User: The site on this bacterial DUF4326 domain-containing protein mixes many arginines with exposed aromatic and aliphatic side chains. How does a helical minibinder cover the greasy patches while accommodating all that charge?

Target: MPARLQRQRRKGWTAPDGAIYVGRGSRWGNHWVAWRDTDGECWWVSCGGCHHGPFADREEAHQQAADLYRTDLTTPGPHHTRLIDPVPTPADAWKHLRGRDLMCWCRPDLPCHADILLTIANDQHPAF

Starting binder: DELEDYKEFKEFLFRSLKEEVAEMTSKLSKELREKIYKKAKSYVEEFLESKKGNVKKFTPDIQEDYMPRIIVMIYLAIAEVKEELQ

The predicted pose of the binder on its target:
């Protein structure tokens, strides 16, 4: 079963063979950012000038960021964000990510867009 | 020392900004990457100015809490630079 992996910053760590990086900087990156407002003790999800929130905790914010990514991935454009790359489609995920472990920076215990990509890429035929 | 903590926090933010901009804009021309970096840097500078009176909040254990803020600032900078090209 393809898995979600956490990329590590430590010296000597290398990605497993065949894993695909889906974090920021790749075409698969999630432009919705979950972040903590330490002054207000709440969480937000943002992209450019667009903000969602407040959220009570980190997990809720990360879930919202993943949900927004799912919406962007599964909705035809135009998208409200100005991305470097076009938002990928479910067909892109199935074609390029099927059967592959997916790697990003997110903690394994938090919701992540990589979970969305795993599901879509390995589903046999979301309606296409 | 609070001053030393602020210096380390500032260094962390600008190093993180430089690294993240390089990764996120690697497909863009050098000119665009430099424009994006310059705008995002100004946002980081404004953020640092807003926190100037709260040095005790810059301990090493909270540095990771600010990484997503850096990324939001970079995405804002990307959007603004792309808008200027139109």
């Amino acid at each position: 079963m393809p898995a979600r992996l956490q990329r590590q910053r430590r010296k000597g760590w290398t990605a497993p063979d065949g894993a695909i990086y889906v974090g920021r900087g790749s075409r698969w990156g999630n432009h919705w950012v979950a972040w903590r407002d330490t002054d207000g003790e709440c969480w937000w999800v943002s992209c450019g000038g667009c903000h969602h929130g407040p959220f009570a905790d980190r997990e809720e914010a990360h879930q919202q960021a993943a949900d927004l990514y799912r919406t962007d991935l599964t909705t035809p454009g135009p998208h409200h964000t100005r991305l470097i790359d076009p938002v990928p489609t479910p067909a892109d995920a199935w074609k390029h990510l099927r059967g592959r472990d997916l790697m990003c920076w997110c903690r394994p215990d938090l919701p992540c867009h990589a979970d969305i990509l795993l599901t879509i890429a390995n589903d046999q035929h979301p309606a296409f | 020392d609070e001053l030393e903590d602020y210096k380390e926090f500032k260094e962390f933010l600008f190093r993180s900004l430089k690294e993240e901009v390089a990764e996120m804009t690697s497909k863009l021309s050098k000119e665009l990457r430099e424009k994006i970096y310059k705008k995002a840097k100004s946002y980081v500078e404004e953020f640092l100015e807003s926190k100037k009176g709260n040095v005790k909040k810059f301990t090493p254990d909270i540095q990771e809490d600010y990484m997503p803020r850096i990324i939001v600032m970079i995405y804002l900078a990307i959007a603004e630079v792309k808008e200027e090209l139109q």

Model: That depends on both shape and charge, which single substitutions can probe. All structures and binding effects here are computed, not measured, and may be mistaken.

User: Binder Glu20, in helix 1, forms a salt bridge with target Arg9. Is glutamate 20 to valine a help, a hindrance or neither?

Model: A large predicted help, and this variant becomes the running best. Val20 has no steady target contact, but binder Leu28 gains target Leu83, and binder Tyr75 and Ile78 gain target Thr81, while some neighboring contacts lapse. Valine may help indirectly, by changing how the helices settle.

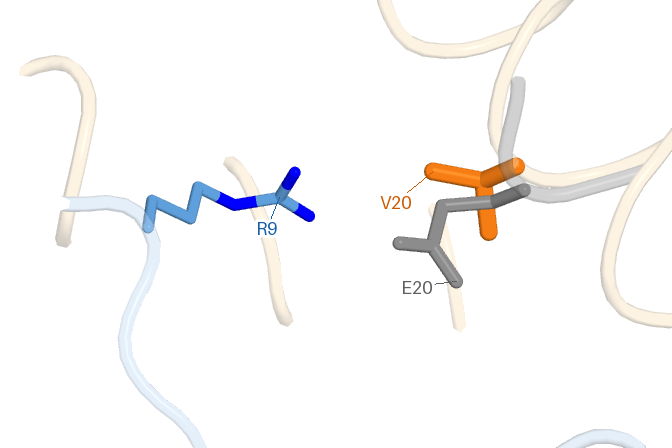
Glutamate 20 to valine near target Arg9, with the old side chain gray, the new one orange and target residues blue. Throughout, dashed lines are the polar contacts of just the one model drawn; the text goes by what most predictions agree on, which may be fewer bonds.

User: Binder Val72, in helix 3, nestles against target Val33, Trp35 and Ser46. Does the valine 72 to tryptophan variant hold on more tightly?

Model: Seemingly not; its predicted grip loosens greatly. No reliable bound arrangement emerges. An indole is probably too bulky for a spot that valine fits.

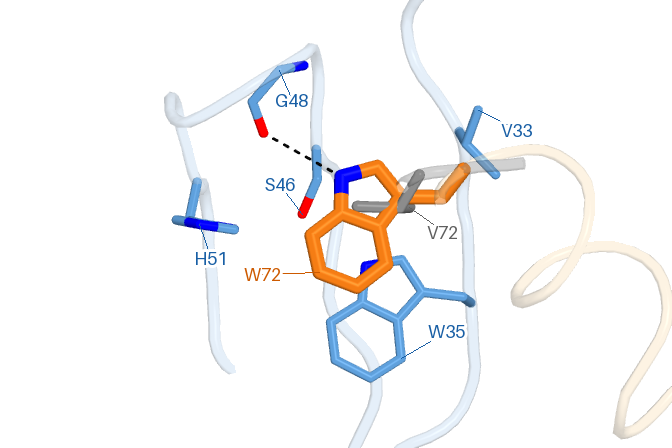
Valine 72 to tryptophan, with target Val33, Trp35 and Ser46.

User: Binder Ile71 rests against target Arg24 and Val33. Would isoleucine 71 to leucine tighten or loosen the grip?

Model: Loosen it, the predictions say. Leucine keeps both partners, but contacts shift elsewhere, and binder Tyr66 loses its hydrogen bond to target Thr38. Moving the side chain's branch may nudge helix 3.

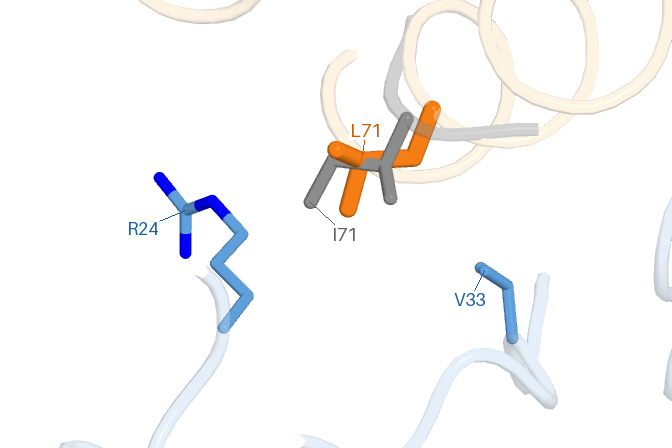
Isoleucine 71 to leucine, with target Arg24 and Val33.

User: Binder Leu28, in a loop, touches target Leu83 and Ile84. How does leucine 28 to phenylalanine change binding?

Model: It sharply erodes predicted binding. Phe28 retains only Ile84, and binder Tyr75 and Ile78 leave target Thr81. A flat ring probably fits this aliphatic patch less well than leucine.

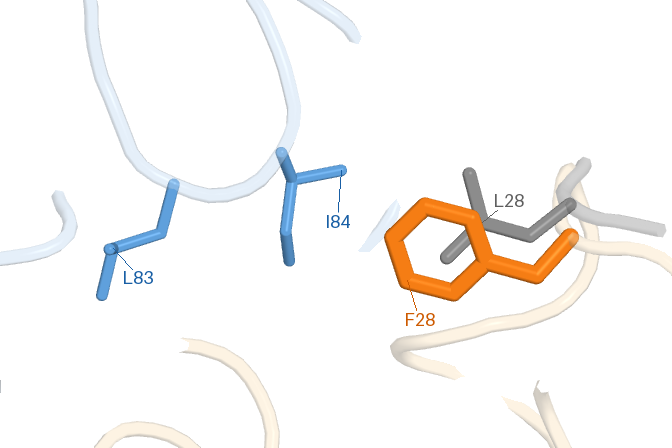
Leucine 28 to phenylalanine, with target Leu83 and Ile84.

User: Binder Arg69, in helix 3, lies against target Trp35. What is your verdict on arginine 69 to lysine?

Model: A large hindrance, as modelled. Lysine still meets Trp35 and hydrogen-bonds to the backbone of target Arg36, yet contacts with target Thr38, Thr81 and Leu83 drop away. Charge alone seems insufficient; arginine's flat guanidinium may suit the indole better.

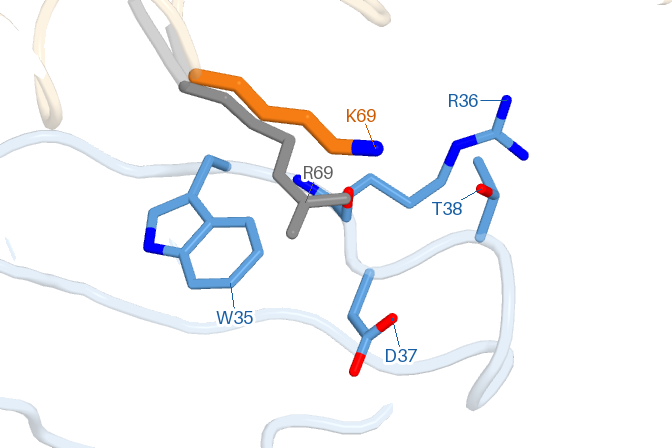
Arginine 69 to lysine, with target Trp35, Arg36, Asp37 and Thr38.

User: Back at binder Leu28, against target Leu83 and Ile84, does leucine 28 to tyrosine give a firmer hold?

Model: Seemingly not; the computed hold weakens. Tyr28 hydrogen-bonds to target Asp85 but gives up both hydrophobic partners. Again a ring appears ill suited, though the new bond may explain why it costs less than phenylalanine.

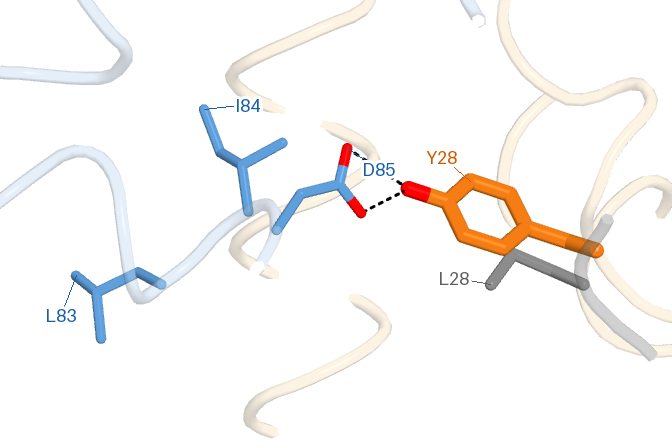
Leucine 28 to tyrosine, with target Leu83, Ile84 and Asp85.

User: Binder Tyr75, in helix 3, spans target Arg24, His31, Val33 and Thr81. Would tyrosine 75 to tryptophan tighten or loosen things?

Model: Loosen them, by prediction. Trp75 keeps His31 but trades the rest for target Leu83 and Ile84, while binder Leu28 loses Leu83. The larger ring may intrude on its neighbor's space.

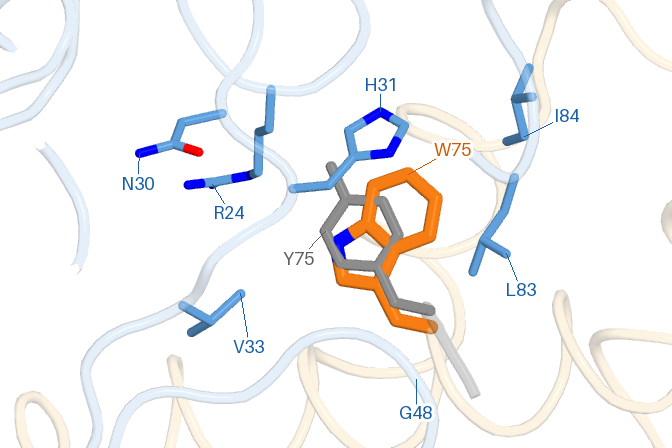
Tyrosine 75 to tryptophan, with target Arg24, His31, Val33, Leu83 and Ile84.

User: Binder Glu23, in helix 1, only grazes target Tyr21, Arg24, Gly25 and Trp105. Briefly, what does glutamate 23 to arginine do?

Model: It erodes modelled binding. The arginine just brushes Gly25, and several contacts elsewhere disappear. Replacing an acid with a positive charge beside target Arg24 is plausibly repulsive.

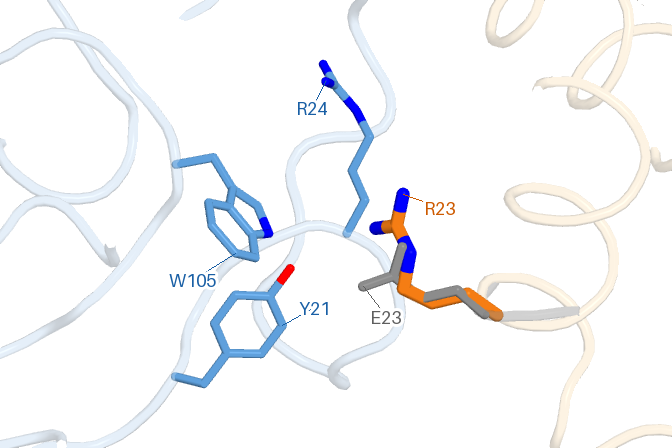
Glutamate 23 to arginine, with target Tyr21, Arg24 and Trp105.

User: Binder Ile78, in helix 3, sits against target Thr81 and Leu83. Does isoleucine 78 to leucine help or hinder?

Model: It is predicted to hinder greatly, leaving no trustworthy model of the complex. The side chains are isomers, so shape is the likely cause, though there are no contacts to confirm it.

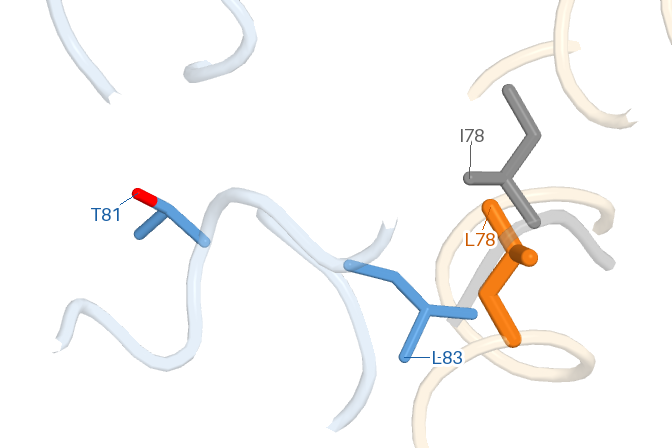
Isoleucine 78 to leucine, with target Thr81 and Leu83.

User: Returning to binder Arg69 on target Trp35, does the arginine 69 to leucine variant hold more tightly?

Model: Seemingly not; its expected grip is far looser, and its placement is uncertain. Leucine lacks arginine's reach and charged, planar tip, which the indole may favor.

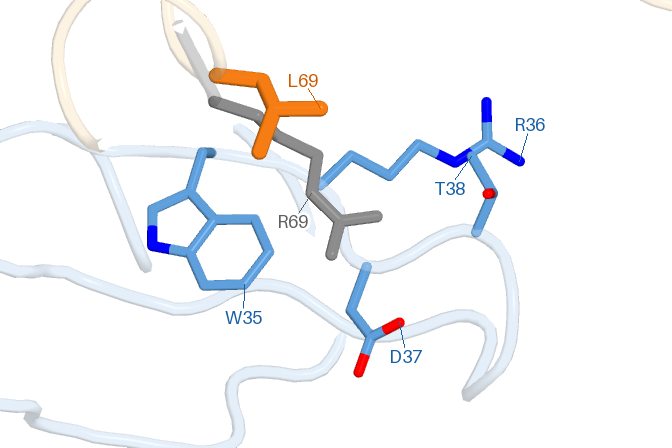
Arginine 69 to leucine, with target Trp35, Arg36, Asp37 and Thr38.

User: Binder Glu64, in helix 3, has no lasting target contact. Would glutamate 64 to arginine tighten or loosen the grip?

Model: Loosen it greatly, in the prediction, with no dependable docking. Target Arg9 and Arg58 are nearby, so charge repulsion is a reasonable guess.

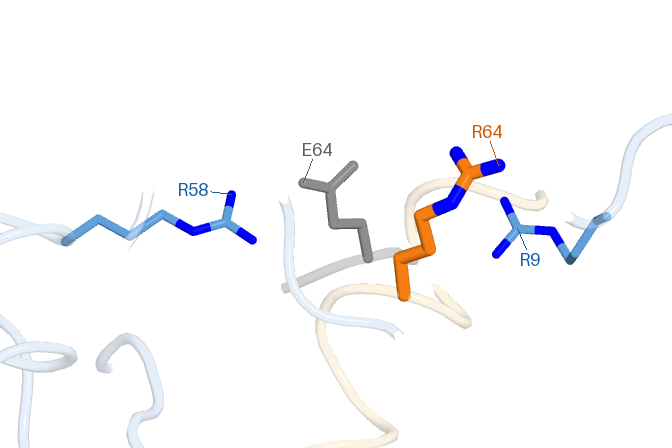
Glutamate 64 to arginine, with target Arg9 and Arg58.

User: Binder Lys27, in a loop, forms a salt bridge with target Asp85. How does lysine 27 to arginine affect binding?

Model: It boosts predicted binding, and joins Val20 in the running best. Arginine keeps the bridge, hydrogen-bonds to the backbone of target Gly25, and leans on target Ser26 and Ile84. Its broad tip probably serves several partners at once. Binder Glu23 also gains a hydrogen bond to target Trp105.

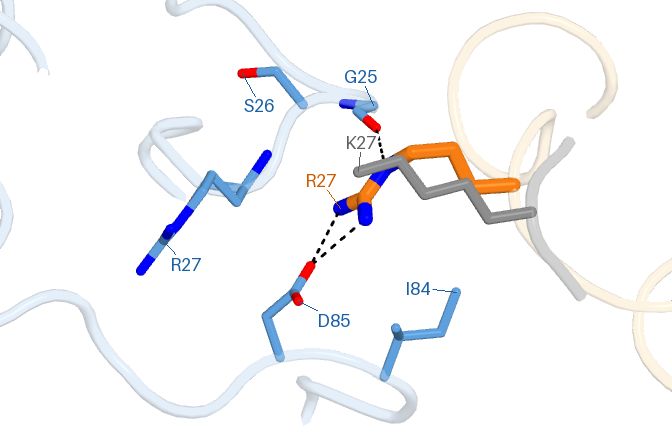
Lysine 27 to arginine, with target Gly25, Ser26, Ile84 and Asp85.

User: With binder Arg27 in place, Leu28 still touches target Leu83 and Ile84. What is the verdict on leucine 28 to phenylalanine now?

Model: A large predicted hindrance again. Phe28 meets only Ile84, and the binder loses contacts with target His80 and Thr81. The apparent shape mismatch survives the change next door.

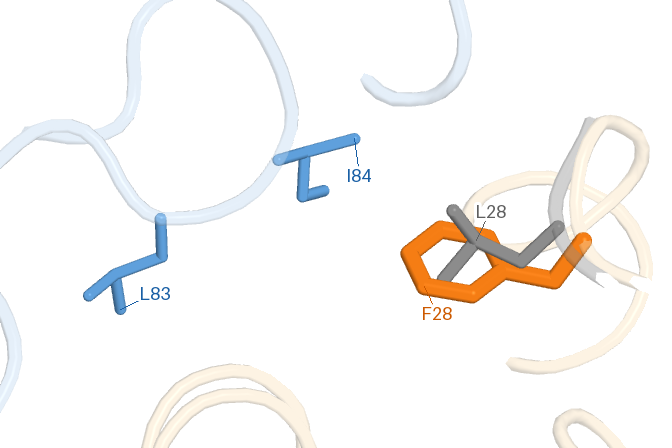
Leucine 28 to phenylalanine in the Arg27 binder, with target Leu83 and Ile84.

User: Binder Asn54, in a loop, makes no steady target contact. Does the asparagine 54 to lysine variant hold more tightly?

Model: Seemingly yes, by prediction, and it becomes the running best. Lys54 only skims target Asp39, so any attraction is probably loose and electrostatic. Elsewhere, binder Glu23 bridges to target Arg24 and binder Tyr66 regains target Thr38, though binder Arg27 leaves target Ser26 and binder Tyr75 leaves Arg24.

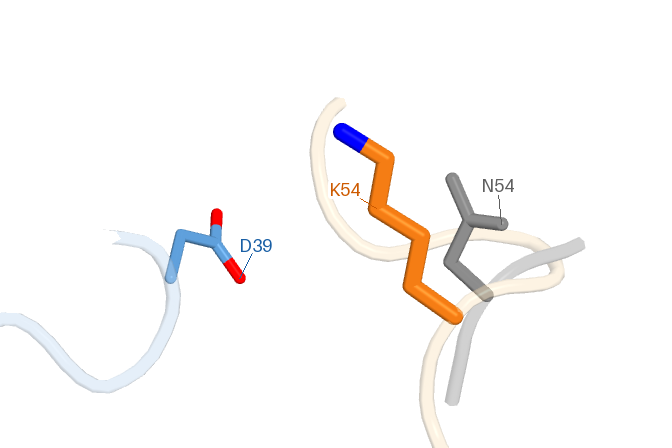
Asparagine 54 to lysine, with target Asp39.

User: Binder Met67, in helix 3, also lacks a steady target partner. Would methionine 67 to arginine tighten or loosen the hold?

Model: Loosen it, as computed. Arg67 lands close to target Arg9, and binder Glu23 loses target Tyr21 and Arg24. The like charges probably repel.

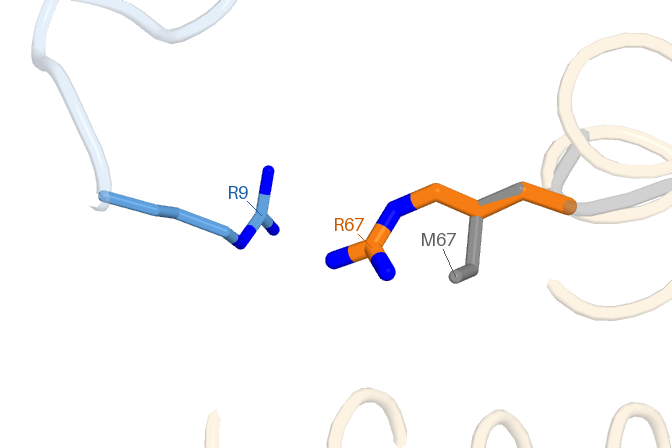
Methionine 67 to arginine, with target Arg9.

User: Binder Ile78 still meets target Thr81 and Leu83. What does isoleucine 78 to methionine do?

Model: It leaves predicted binding about as is, and isoleucine stays. Met78 keeps Leu83 but not Thr81, and binder Leu28 slips off Leu83. A flexible, unbranched chain may adapt where leucine's fork cannot.

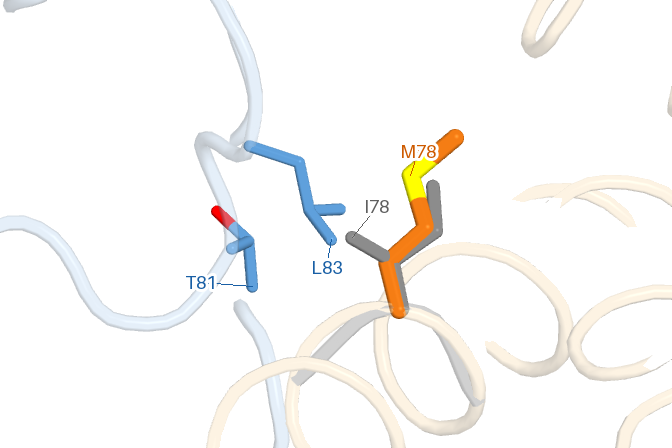
Isoleucine 78 to methionine, with target Thr81 and Leu83.

User: Binder Leu48, in helix 2, has no regular target contact. Is leucine 48 to isoleucine a help, a hindrance or neither?

Model: Neither, really, in the predictions, so leucine remains. Ile48 also stays clear of the target, which likely explains the indifference, although binder Tyr66 loses its bond to target Thr38.

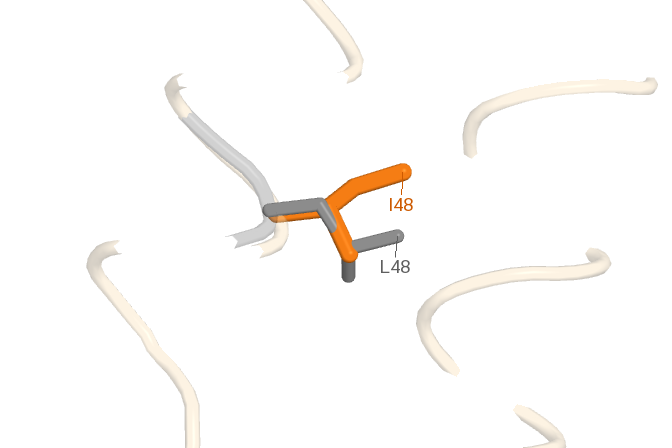
Leucine 48 to isoleucine, with no target residue close enough to draw.

User: Binder Glu34, in helix 2, is also off the interface. Does glutamate 34 to glutamine strengthen the grip?

Model: Seemingly not; the modelled grip stays similar, and glutamate is kept. No contacts change, so this charge is probably too remote to matter.

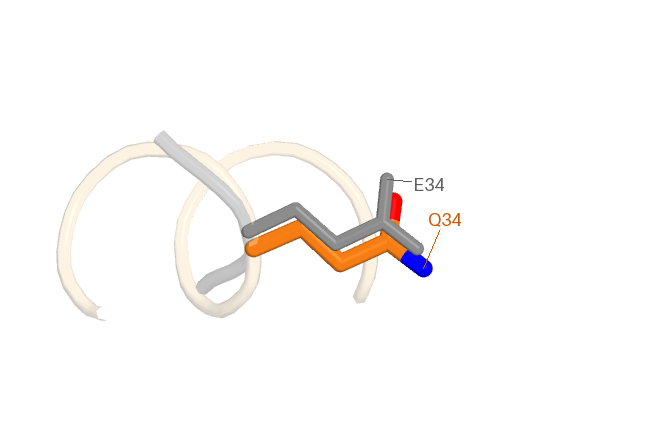
Glutamate 34 to glutamine, with no target residue near enough to show.

User: Binder Arg69 still rests on target Trp35. Would arginine 69 to isoleucine tighten or loosen the grip?

Model: Loosen it greatly, by prediction. Ile69 touches Trp35, but binder Glu23 loses target Arg24 and binder Leu28 loses target Leu83. Together with lysine and leucine, this suggests that neither charge nor greasiness alone replaces guanidinium.

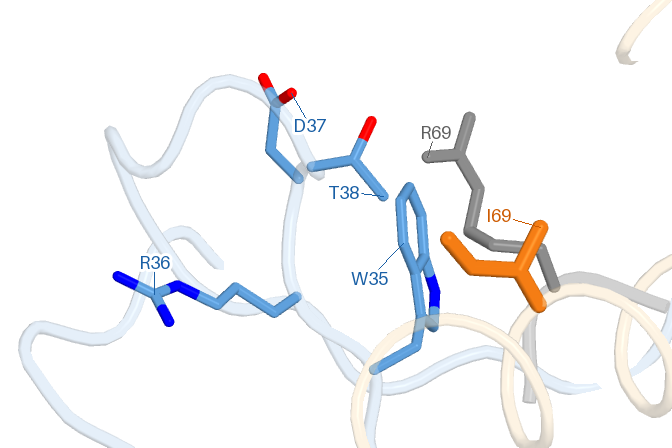
Arginine 69 to isoleucine, with target Trp35, Arg36, Asp37 and Thr38.

User: Which design comes out best overall?

Model: The one combining glutamate 20 to valine, lysine 27 to arginine and asparagine 54 to lysine. It is predicted to bind far better than the start, with a confidently modelled interface.

Final binder: DELEDYKEFKEFLFRSLKEVVAEMTSRLSKELREKIYKKAKSYVEEFLESKKGKVKKFTPDIQEDYMPRIIVMIYLAIAEVKEELQ

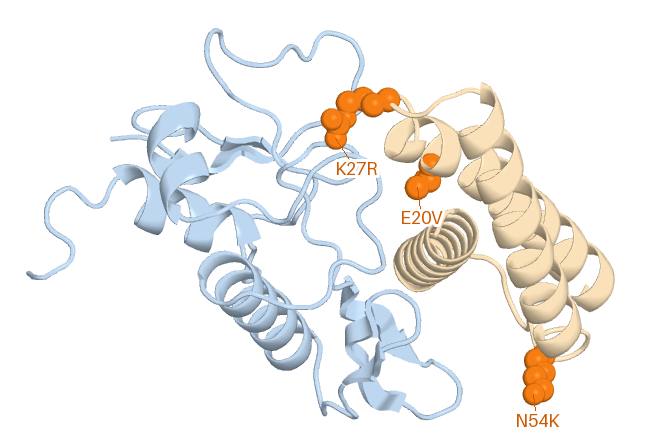
The whole final complex, target pale blue and binder pale orange, with side chains that differ from the start as orange spheres.

User: So what does this target want from a binder?

Model: The predictions favor closely fitted side chains along helix 3: Arg69 on target Trp35, compact Val72 among target Val33, Trp35 and Ser46, Ile71 against target Arg24, and Tyr75 across target His31, Val33 and Thr81. Target Leu83 suits aliphatic partners, namely binder Leu28 and isoleucine or methionine at binder position 78.

Around that core, they favor complementary charge. Binder Glu23 pairs with target Arg24, binder Glu64 with target Arg58 and Arg107, and binder Arg27 with target Asp85, while binder Lys54 sits near target Asp39. Yet a salt bridge can be dispensable, since valine is preferred to glutamate at binder position 20.

On the binder, the predictions argue against rings at 28, tryptophan at 72 or 75, leucine at 71 or 78, lysine or branched aliphatics at 69, and arginine at 23, 64 or 67, where it would face the target's own arginines.